# Nanobody mutations against a STAS/SEC14 domain-containing protein

The target was a STAS/SEC14 domain-containing protein from an Acidobacteriota bacterium. Its site comprised a helical face and the neighboring strands and loops near the N-terminus.

Target sequence: MVTMSSQLVWSEFPIEDRIRFIAHKGKQILLVDLSHCTAAELEKISRLVPSYVSTQPRGSILLLADFTGVAFDRSGITRLKEATVLDRPYLKRSAWVGTENLPKVFYEHMKTFSQRDLPIFKTREEALDWLVAEEK

Starting binder, a 120-residue nanobody: DVQLVESGGGLVQAGGSLRLSCAASGFTFKPVLSYWGRQAPGKGREWVSGIFAFGDIIAYASSVKGRFTISRDNAKNTLYLQMNNLKPEDTALYYCAKVVIEDFEPEKYWGQGTQVTVSS

Modelled complex:
């Protein structure tokens, strides 16, 4: 067993539980599950998300981020901001749930960095339905 | 066809060095992760070191940190593992692996491996 790195791909399921594609009504959505993460876990997951999105066509990804119960410190926030900027060219839409613990100032900064509509929903199901809805 | 072919293994005295190579071909999707694992006789597979697609994220098992160095040459589509200060406990079949996202599904590919034997 390796140290921090064994929590990534080789040990398979701490990280693959956190960053994974899920199916919803015939479409694939990248779930970034940050629920109940410690600040250290937030930092690690945030650093890895760009690797998952950057291998896909630009503008192709529907993303759901779940922040329910997340803890953060300055380093974790910095990595999350970096990930948001790096992910942006690959995202078609993104939606957030569980944002109660996020500082209001941080959330407003993230909306600015995304330069896209970044709606917040009360439940994952509401977010998933919005993500797969056709644009008009 | 996807292929991963390891080379560079062999017999070496304790304290010696080896450089492993993994030549990749046939991939149509960019890997999210490229890594080395190993399997010693009678033991399960062990993670050794990996590089994520954003190349500033490199990870090592604690047992090899400071002795092994992972690297890649994207022009040659080749992954390397420089192994220094080898110990008898490093004796194993070393294999490379790649994880790709193919049509939004993760797929894992493995090579057959190259044997490293470290004598005391």
């Amino acid at each position: 067993m390796v140290t921090m790195s064994s929590q990534l791909v080789w040990s398979e399921f701490p990280i693959e539980d956190r960053i994974r594609f899920i199916a919803h009504k015939g479409k694939q959505i990248l779930l970034v599950d940050l629920s109940h993460c410690t600040a250290a876990e937030l930092e690690k997951i945030s650093r890895l998300v760009p690797s998952y999105v950057s291998t896909q066509p630009r503008g192709s990804i529907l993303l759901l981020a779940d922040f329910t119960g997340v803890a953060f410190d300055r380093s974790g926030i910095t990595r999350l901001k970096e990930a948001t900027v790096l992910d942006r060219p690959y995202l078609k839409r993104s939606a957030w749930v569980g944002t109660e613990n996020l500082p209001k100032v941080f959330y407003e900064h993230m909306k600015t960095f995304s330069q896209r509509d970044l709606p917040i929903f009360k439940t994952r199901e509401e977010a998933l339905d919005w993500l797969v809805a056709e644009e008009k | 066809d996807v292929q991963l072919v390891e080379s560079g293994g062999g017999l070496v005295q304790a304290g010696g060095s080896l450089r492993l190579s993994c030549a990749a071909s046939g991939f149509t999707f960019k890997p999210v992760l490229s890594y080395w694992g190993r399997q010693a006789p009678g033991k399960g597979r062990e993670w050794v070191s990996g590089i994520f697609a954003f190349g500033d994220i490199i990870a090592y098992a604690s047992s090899v940190k400071g002795r092994f160095t992972i690297s890649r040459d994207n022009a040659k589509n080749t992954l390397y593992l420089q192994m220094n200060n080898l110990k008898p406990e490093d004796t194993a079949l070393y294999y490379c692996a790649k994880v790709v996202i193919e049509d939004f599904e993760p797929e894992k590919y493995w090579g057959q491996g190259t044997q490293v034997t470290v004598s005391s």

All structures and binding outcomes here were predicted by computation, and none was measured. Numbering is sequential along each chain and follows no antibody scheme. Each variant was made from the best design so far, called the incumbent.

1. Phe52Trp + Val99Leu changed a CDR2 ring that lay against target Leu48 and Ser51, and a CDR3 valine with no steady contact. After these mutations, the binder was predicted to bind about as before, and the starting design remained the incumbent. The pose differed, with Trp52 on target Arg47 and Glu82, and Leu99 on target Pro50, Ser54 and Leu86. One arrangement had apparently been traded for another of similar worth.

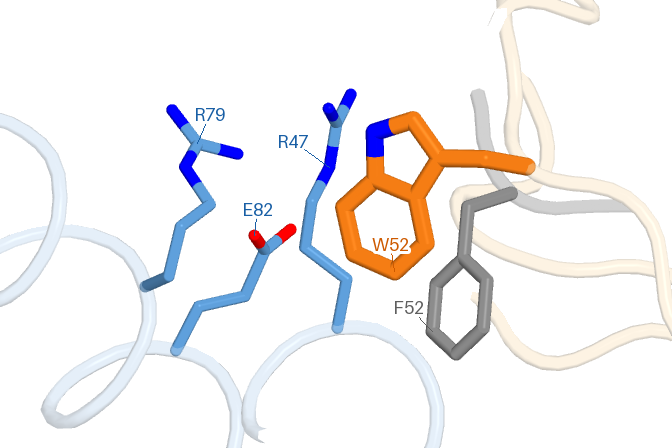
Phe52Trp with target Arg47, Arg79 and Glu82, the old binder laid onto the new pose (old side chain gray, new one orange, target residues blue). Throughout, dashed lines are the polar contacts of just the one model drawn; the text follows the consensus of the predictions, so the two can differ.

2. Phe52Trp + Ala53Ser + Lys108His altered the ring on target Leu48 and Ser51, an alanine whose backbone hydrogen-bonded to that serine, and a lysine salt-bridged to target Glu16. Predicted affinity worsened. The variant could not be placed reliably, so its contacts were unknown. Histidine, shorter than lysine and mostly neutral, may have failed to maintain the salt bridge.

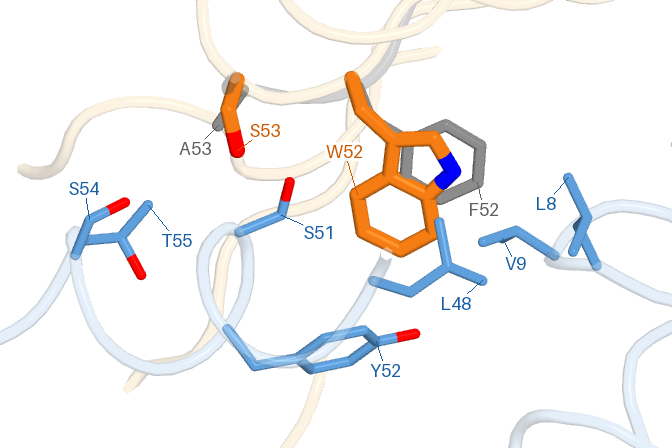
Phe52Trp + Ala53Ser overlaid on the earlier pose, with target Leu48, Ser51 and Tyr52.

3. Phe52Leu + Ala59Tyr replaced the same ring on target Leu48 and Ser51, along with a CDR2 alanine that grazed target Leu8. Introducing the pair lowered the expected affinity, and no dependable pose emerged. Lost aromatic surface or crowding by the much larger tyrosine could have been responsible.

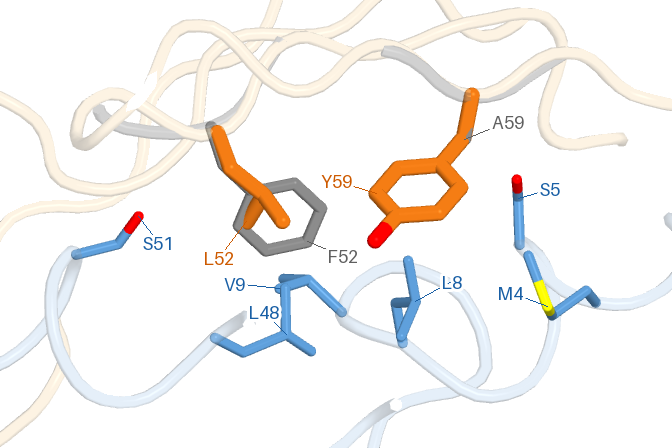
Phe52Leu + Ala59Tyr overlaid on the earlier pose, with target Leu8, Leu48 and Ser51.

4. Tyr35Arg + Phe104Leu changed a CDR1 tyrosine without a steady partner and a CDR3 ring that rested on target Phe21, Gln28 and Gln56. Afterward the binder was predicted to bind more loosely, and its placement was uncertain. Leucine may have covered that patch less well than a flat ring, or the charged arginine may have unsettled the binder's own packing.

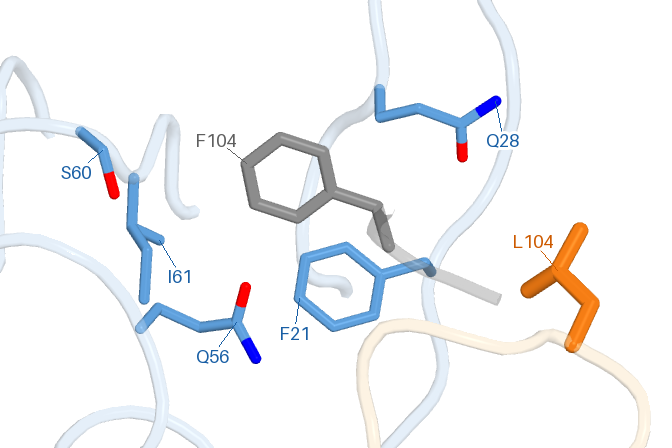
Phe104Leu overlaid on the earlier pose, with target Phe21, Gln28 and Gln56.

5. Ala53Gln + Phe54Asn put polar amides at two CDR2 positions whose backbones hydrogen-bonded to target Ser51. The phenylalanine had also touched target Pro50 and Leu86. Computed affinity declined, and the model gave no trustworthy pose. Asparagine was plausibly a poor match for those nonpolar residues, although the added bulk of glutamine could also have mattered.

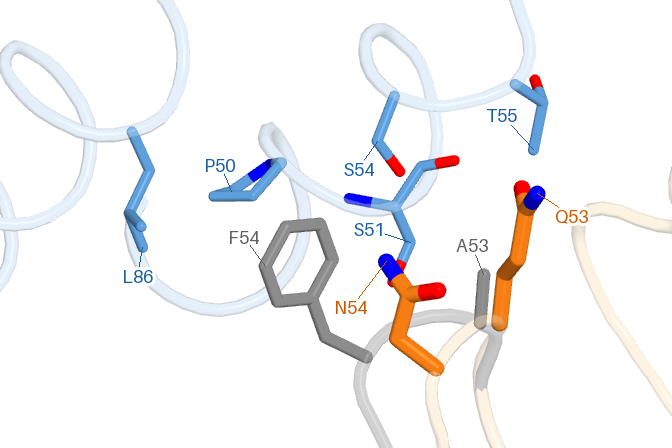
Ala53Gln + Phe54Asn overlaid on the earlier pose, with target Pro50, Ser51 and Leu86.

6. Lys30Ser + Phe54Ile + Ala59His replaced a CDR1 lysine lying on target Thr55, the ring on target Pro50, Ser51 and Leu86, and the alanine near target Leu8. Introducing them reduced the predicted affinity. With no reliable pose, contacts could not explain the decline or assign it to one mutation.

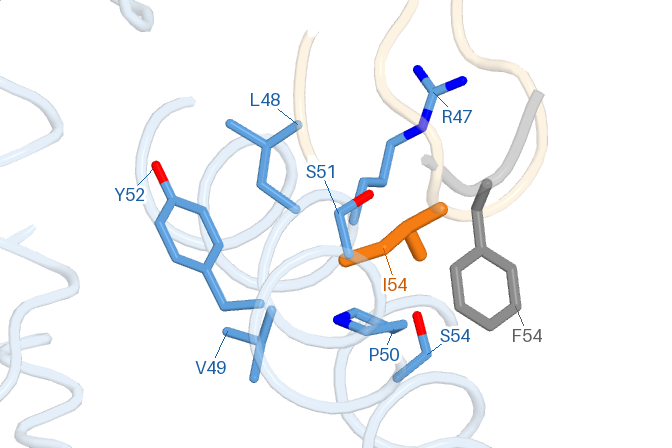
Phe54Ile overlaid on the earlier pose, with target Arg47, Pro50 and Ser51.

7. Lys30Thr + Phe104Tyr + Glu105His changed the lysine on target Thr55, the ring on target Phe21, Gln28 and Gln56, and a glutamate that brushed target Gln28. After these mutations, looser binding was expected. The complex was too uncertain to show whether the shorter threonine, the ring's added hydroxyl or the lost negative charge was at fault.

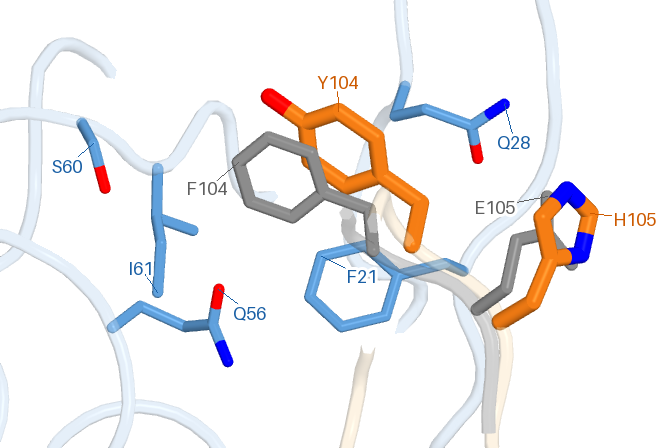
Phe104Tyr + Glu105His overlaid on the earlier pose, with target Phe21, Gln28 and Gln56.

8. Phe52Trp + Lys108Tyr enlarged the ring on target Leu48 and Ser51 and removed the charge paired with target Glu16. Modelled affinity worsened, and no convincing pose was found. Tyrosine cannot form a salt bridge, so this design may have depended on that pairing, as the second variant had also suggested.

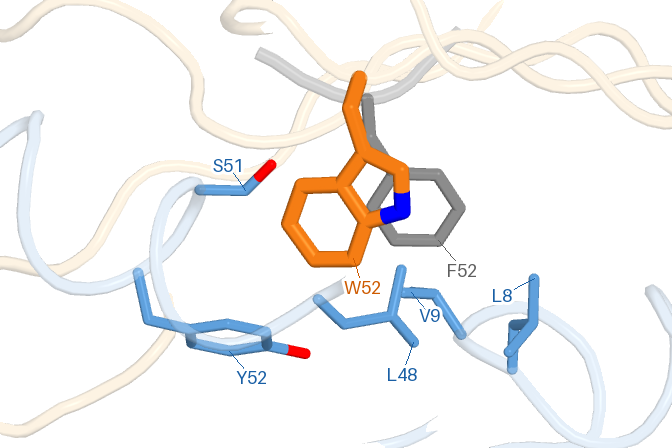
Phe52Trp overlaid on the earlier pose, with target Leu48, Ser51 and Tyr52.

9. Phe52Ser + Phe104Tyr removed the ring on target Leu48 and Ser51 and added a hydroxyl to the one on target Phe21, Gln28 and Gln56. Introducing both lowered the predicted affinity, leaving the starting design as the incumbent. The new contacts could not be established, but a small polar serine would probably have covered the target leucine poorly.

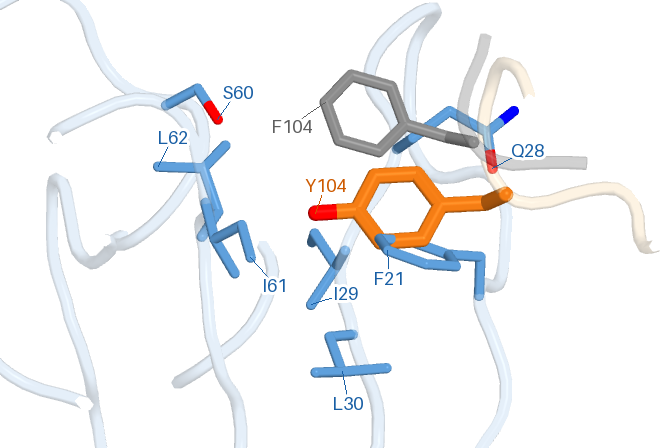
Phe104Tyr overlaid on the earlier pose, with target Phe21, Gln28 and Ile61.

10. Phe52Trp + Phe104Tyr + Pro106Lys changed the ring on target Leu48 and Ser51, the ring on target Phe21, Gln28 and Gln56, and a CDR3 proline with no steady contact. Afterward the binder was predicted to bind far more tightly, and it became the incumbent. In a shifted pose, Trp52 kept the old contacts and added packing and a hydrogen bond with target Tyr52. Tyr104 lay on target Phe21 and Gln28, Lys106 hydrogen-bonded to the backbone of target Glu16 and Ile19, and binder Ala59 reached target Phe13. Unlike proline, lysine can donate hydrogen bonds to backbone carbonyls, which may have anchored CDR3. Both aromatic mutations had appeared in unsuccessful variants, but never together, so the lysine could not take sole credit.

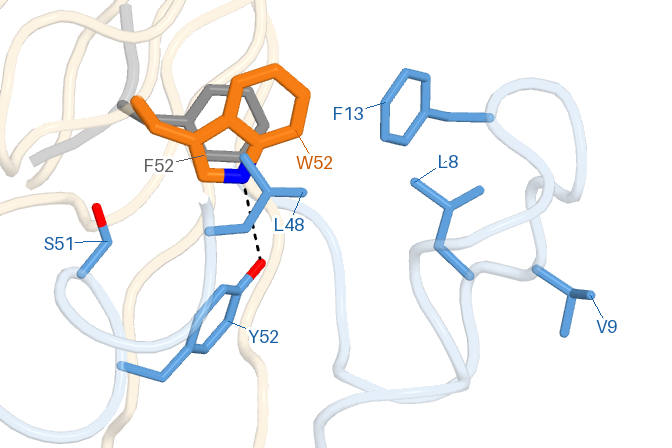
Phe52Trp with target Phe13, Leu48, Ser51 and Tyr52.

11. Phe54Val + Val99Leu shrank the residue on target Pro50, Ser51 and Leu86 and lengthened one that now skimmed target Glu16. Introducing them raised the predicted affinity, and both were carried forward. Val54 gave up target Leu86 but kept the other two contacts and its backbone hydrogen bond, while Leu99 only grazed target Glu16 and Tyr52. As the pose shifted, binder Ala53 regained its backbone bond to target Ser51, Trp52 lost its bond to target Tyr52, and Ala59 left target Phe13. CDR2 may have sat better against the helix, though these mixed changes did not clearly explain the gain.

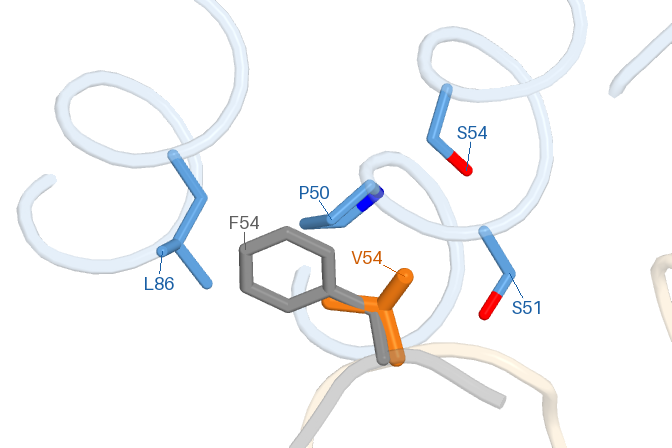
Phe54Val with target Pro50, Ser51, Ser54 and Leu86.

12. Ile57Val + Lys108Gln trimmed a CDR2 residue resting on target Arg47 and neutralized the partner of target Glu16. Computed affinity worsened sharply, and the incumbent stayed. The pose shifted, with Val57 against target Arg47 and Leu48, and Gln108 only faintly touching target Gln7 and Val9. Since valine preserved its packing, the likelier cause was the loss of the salt bridge with little in return.

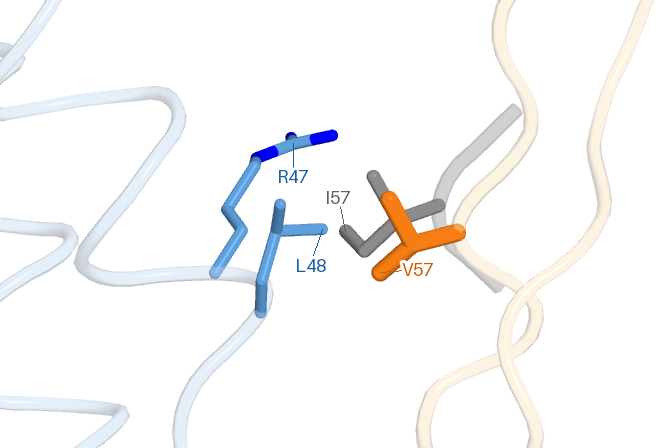
Ile57Val with target Arg47 and Leu48.

13. Tyr104Phe + Lys108Arg took the hydroxyl off the ring then touching target Phe21, Gln28 and Gln56, and exchanged the cation paired with target Glu16. After these mutations, the binder was expected to bind more loosely. The pose moved, yet Phe104 kept all three neighbors and Arg108 kept the salt bridge. The contacts therefore left the decline unexplained.

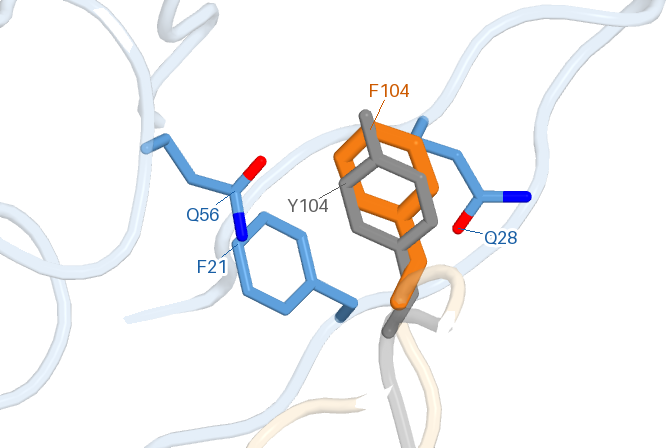
Tyr104Phe with target Phe21, Gln28 and Gln56.

14. Leu33Gly + Lys108Tyr replaced a CDR1 leucine with no steady target contact and the lysine bridged to target Glu16. Predicted affinity fell steeply. In a shifted pose, Tyr108 lay against target Gln7 and hydrogen-bonded to target Glu16, and Trp52 reached target Ile15. However, three helix contacts disappeared: binder Val32 on target Ser51, the Ala53 backbone bond to that serine, and Val54 on target Pro50. Flexible glycine may have removed internal support for CDR1 and the adjacent CDR2.

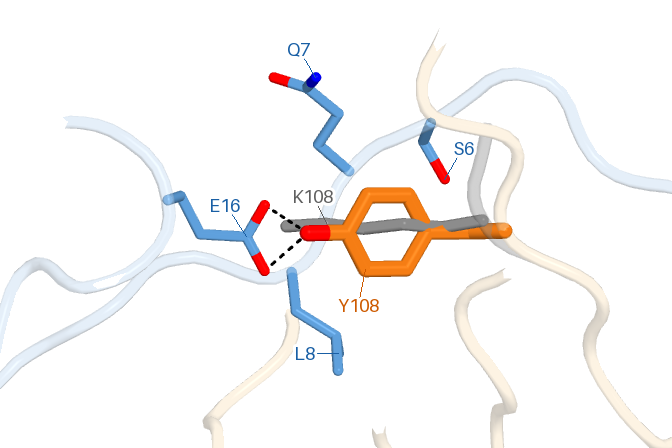
Lys108Tyr with target Ser6, Gln7, Leu8 and Glu16.

15. Glu105Lys + Lys108Tyr reversed the charge of a residue with no steady contact and again replaced the lysine paired with target Glu16. Introducing the pair raised the modelled affinity, making this variant the incumbent. Lys105 still had no steady partner, but Tyr108 settled on target Phe13. The pose shifted, bringing binder Tyr35 onto that ring too, and binder Trp47 and Trp52 onto target Pro14. Aromatic packing around this loop may have compensated for the salt bridge, while Lys105 may have helped through overall charge near the loop's acidic residues. Lys108Tyr had twice appeared in losing variants, so any benefit seemed to depend on context.

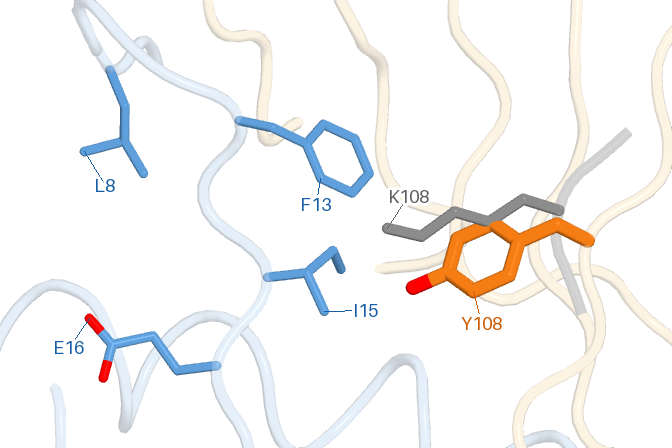
Lys108Tyr with target Leu8, Phe13, Ile15 and Glu16.

16. Ile101Leu + Lys106Leu changed an isoleucine set against target Phe21, Tyr52 and Thr55, and the lysine that bonded to the backbone of target Glu16 and Ile19 while lying along target Tyr52. Afterward the binder was predicted to bind far more loosely, and neither mutation was kept. No reliable pose was obtained. A leucine side chain cannot make the lysine's hydrogen bonds, which was a plausible cause, although altered branching at binder position 101 could have contributed.

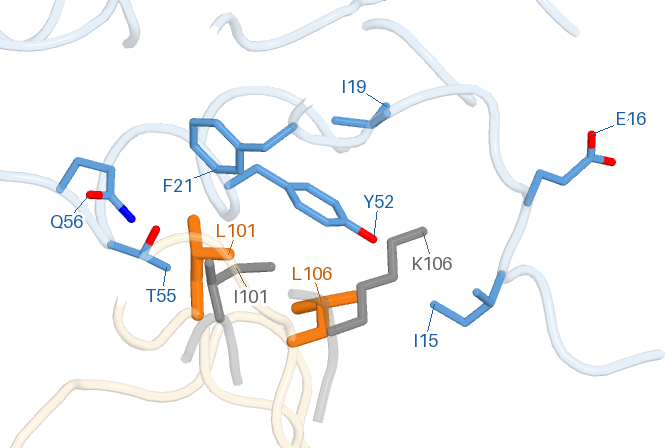
Ile101Leu + Lys106Leu overlaid on the earlier pose, with target Glu16, Ile19, Phe21 and Tyr52.

The best design overall was variant 15, which carried Phe52Trp + Phe54Val + Val99Leu + Phe104Tyr + Glu105Lys + Pro106Lys + Lys108Tyr. It was predicted to bind far better than the starting nanobody, and its interface was modelled with confidence.

Final sequence: DVQLVESGGGLVQAGGSLRLSCAASGFTFKPVLSYWGRQAPGKGREWVSGIWAVGDIIAYASSVKGRFTISRDNAKNTLYLQMNNLKPEDTALYYCAKLVIEDYKKEYYWGQGTQVTVSS

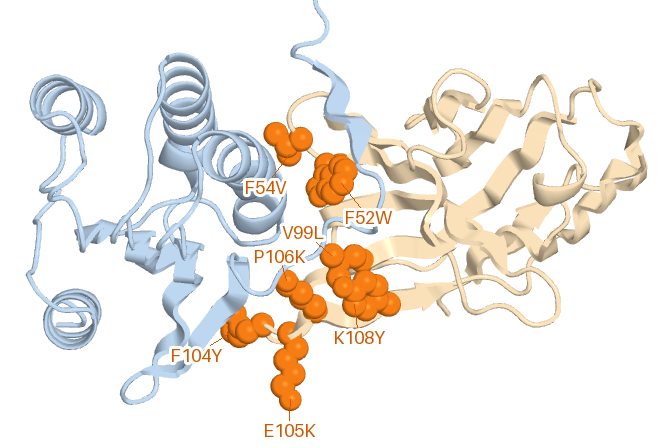
The whole final complex, with the target pale blue, the binder pale orange and the side chains that differ from the start as orange spheres.

For this target, the predictions favored a binder that held the helix and the N-terminal strand and loop together. On the helix, they favored a large aromatic at binder position 52 against target Leu48 and Ser51, with compact residues at 53 and 54 whose backbones bonded to that serine. In CDR3, the preferred set was a branched hydrophobic residue at 101 and tyrosine at 104, both on target Phe21, and lysine at 106 reaching the backbone of target Glu16 and Ile19. Target Phe13 and Pro14 were covered by binder Leu33, Tyr35, Trp47, Trp52 and Tyr108. Binder Ile58, Tyr60 and Ala61 added backbone pairing with target Leu8 and Trp10, though no variant tested those three positions.

The predictions disfavored variants with smaller side chains at binder position 52, amides at 53 and 54, glycine at 33, leucines at 101 and 106, or loss of the salt bridge at 108 without aromatic packing in its place. Because every variant combined mutations, these preferences applied more firmly to combinations than to single residues.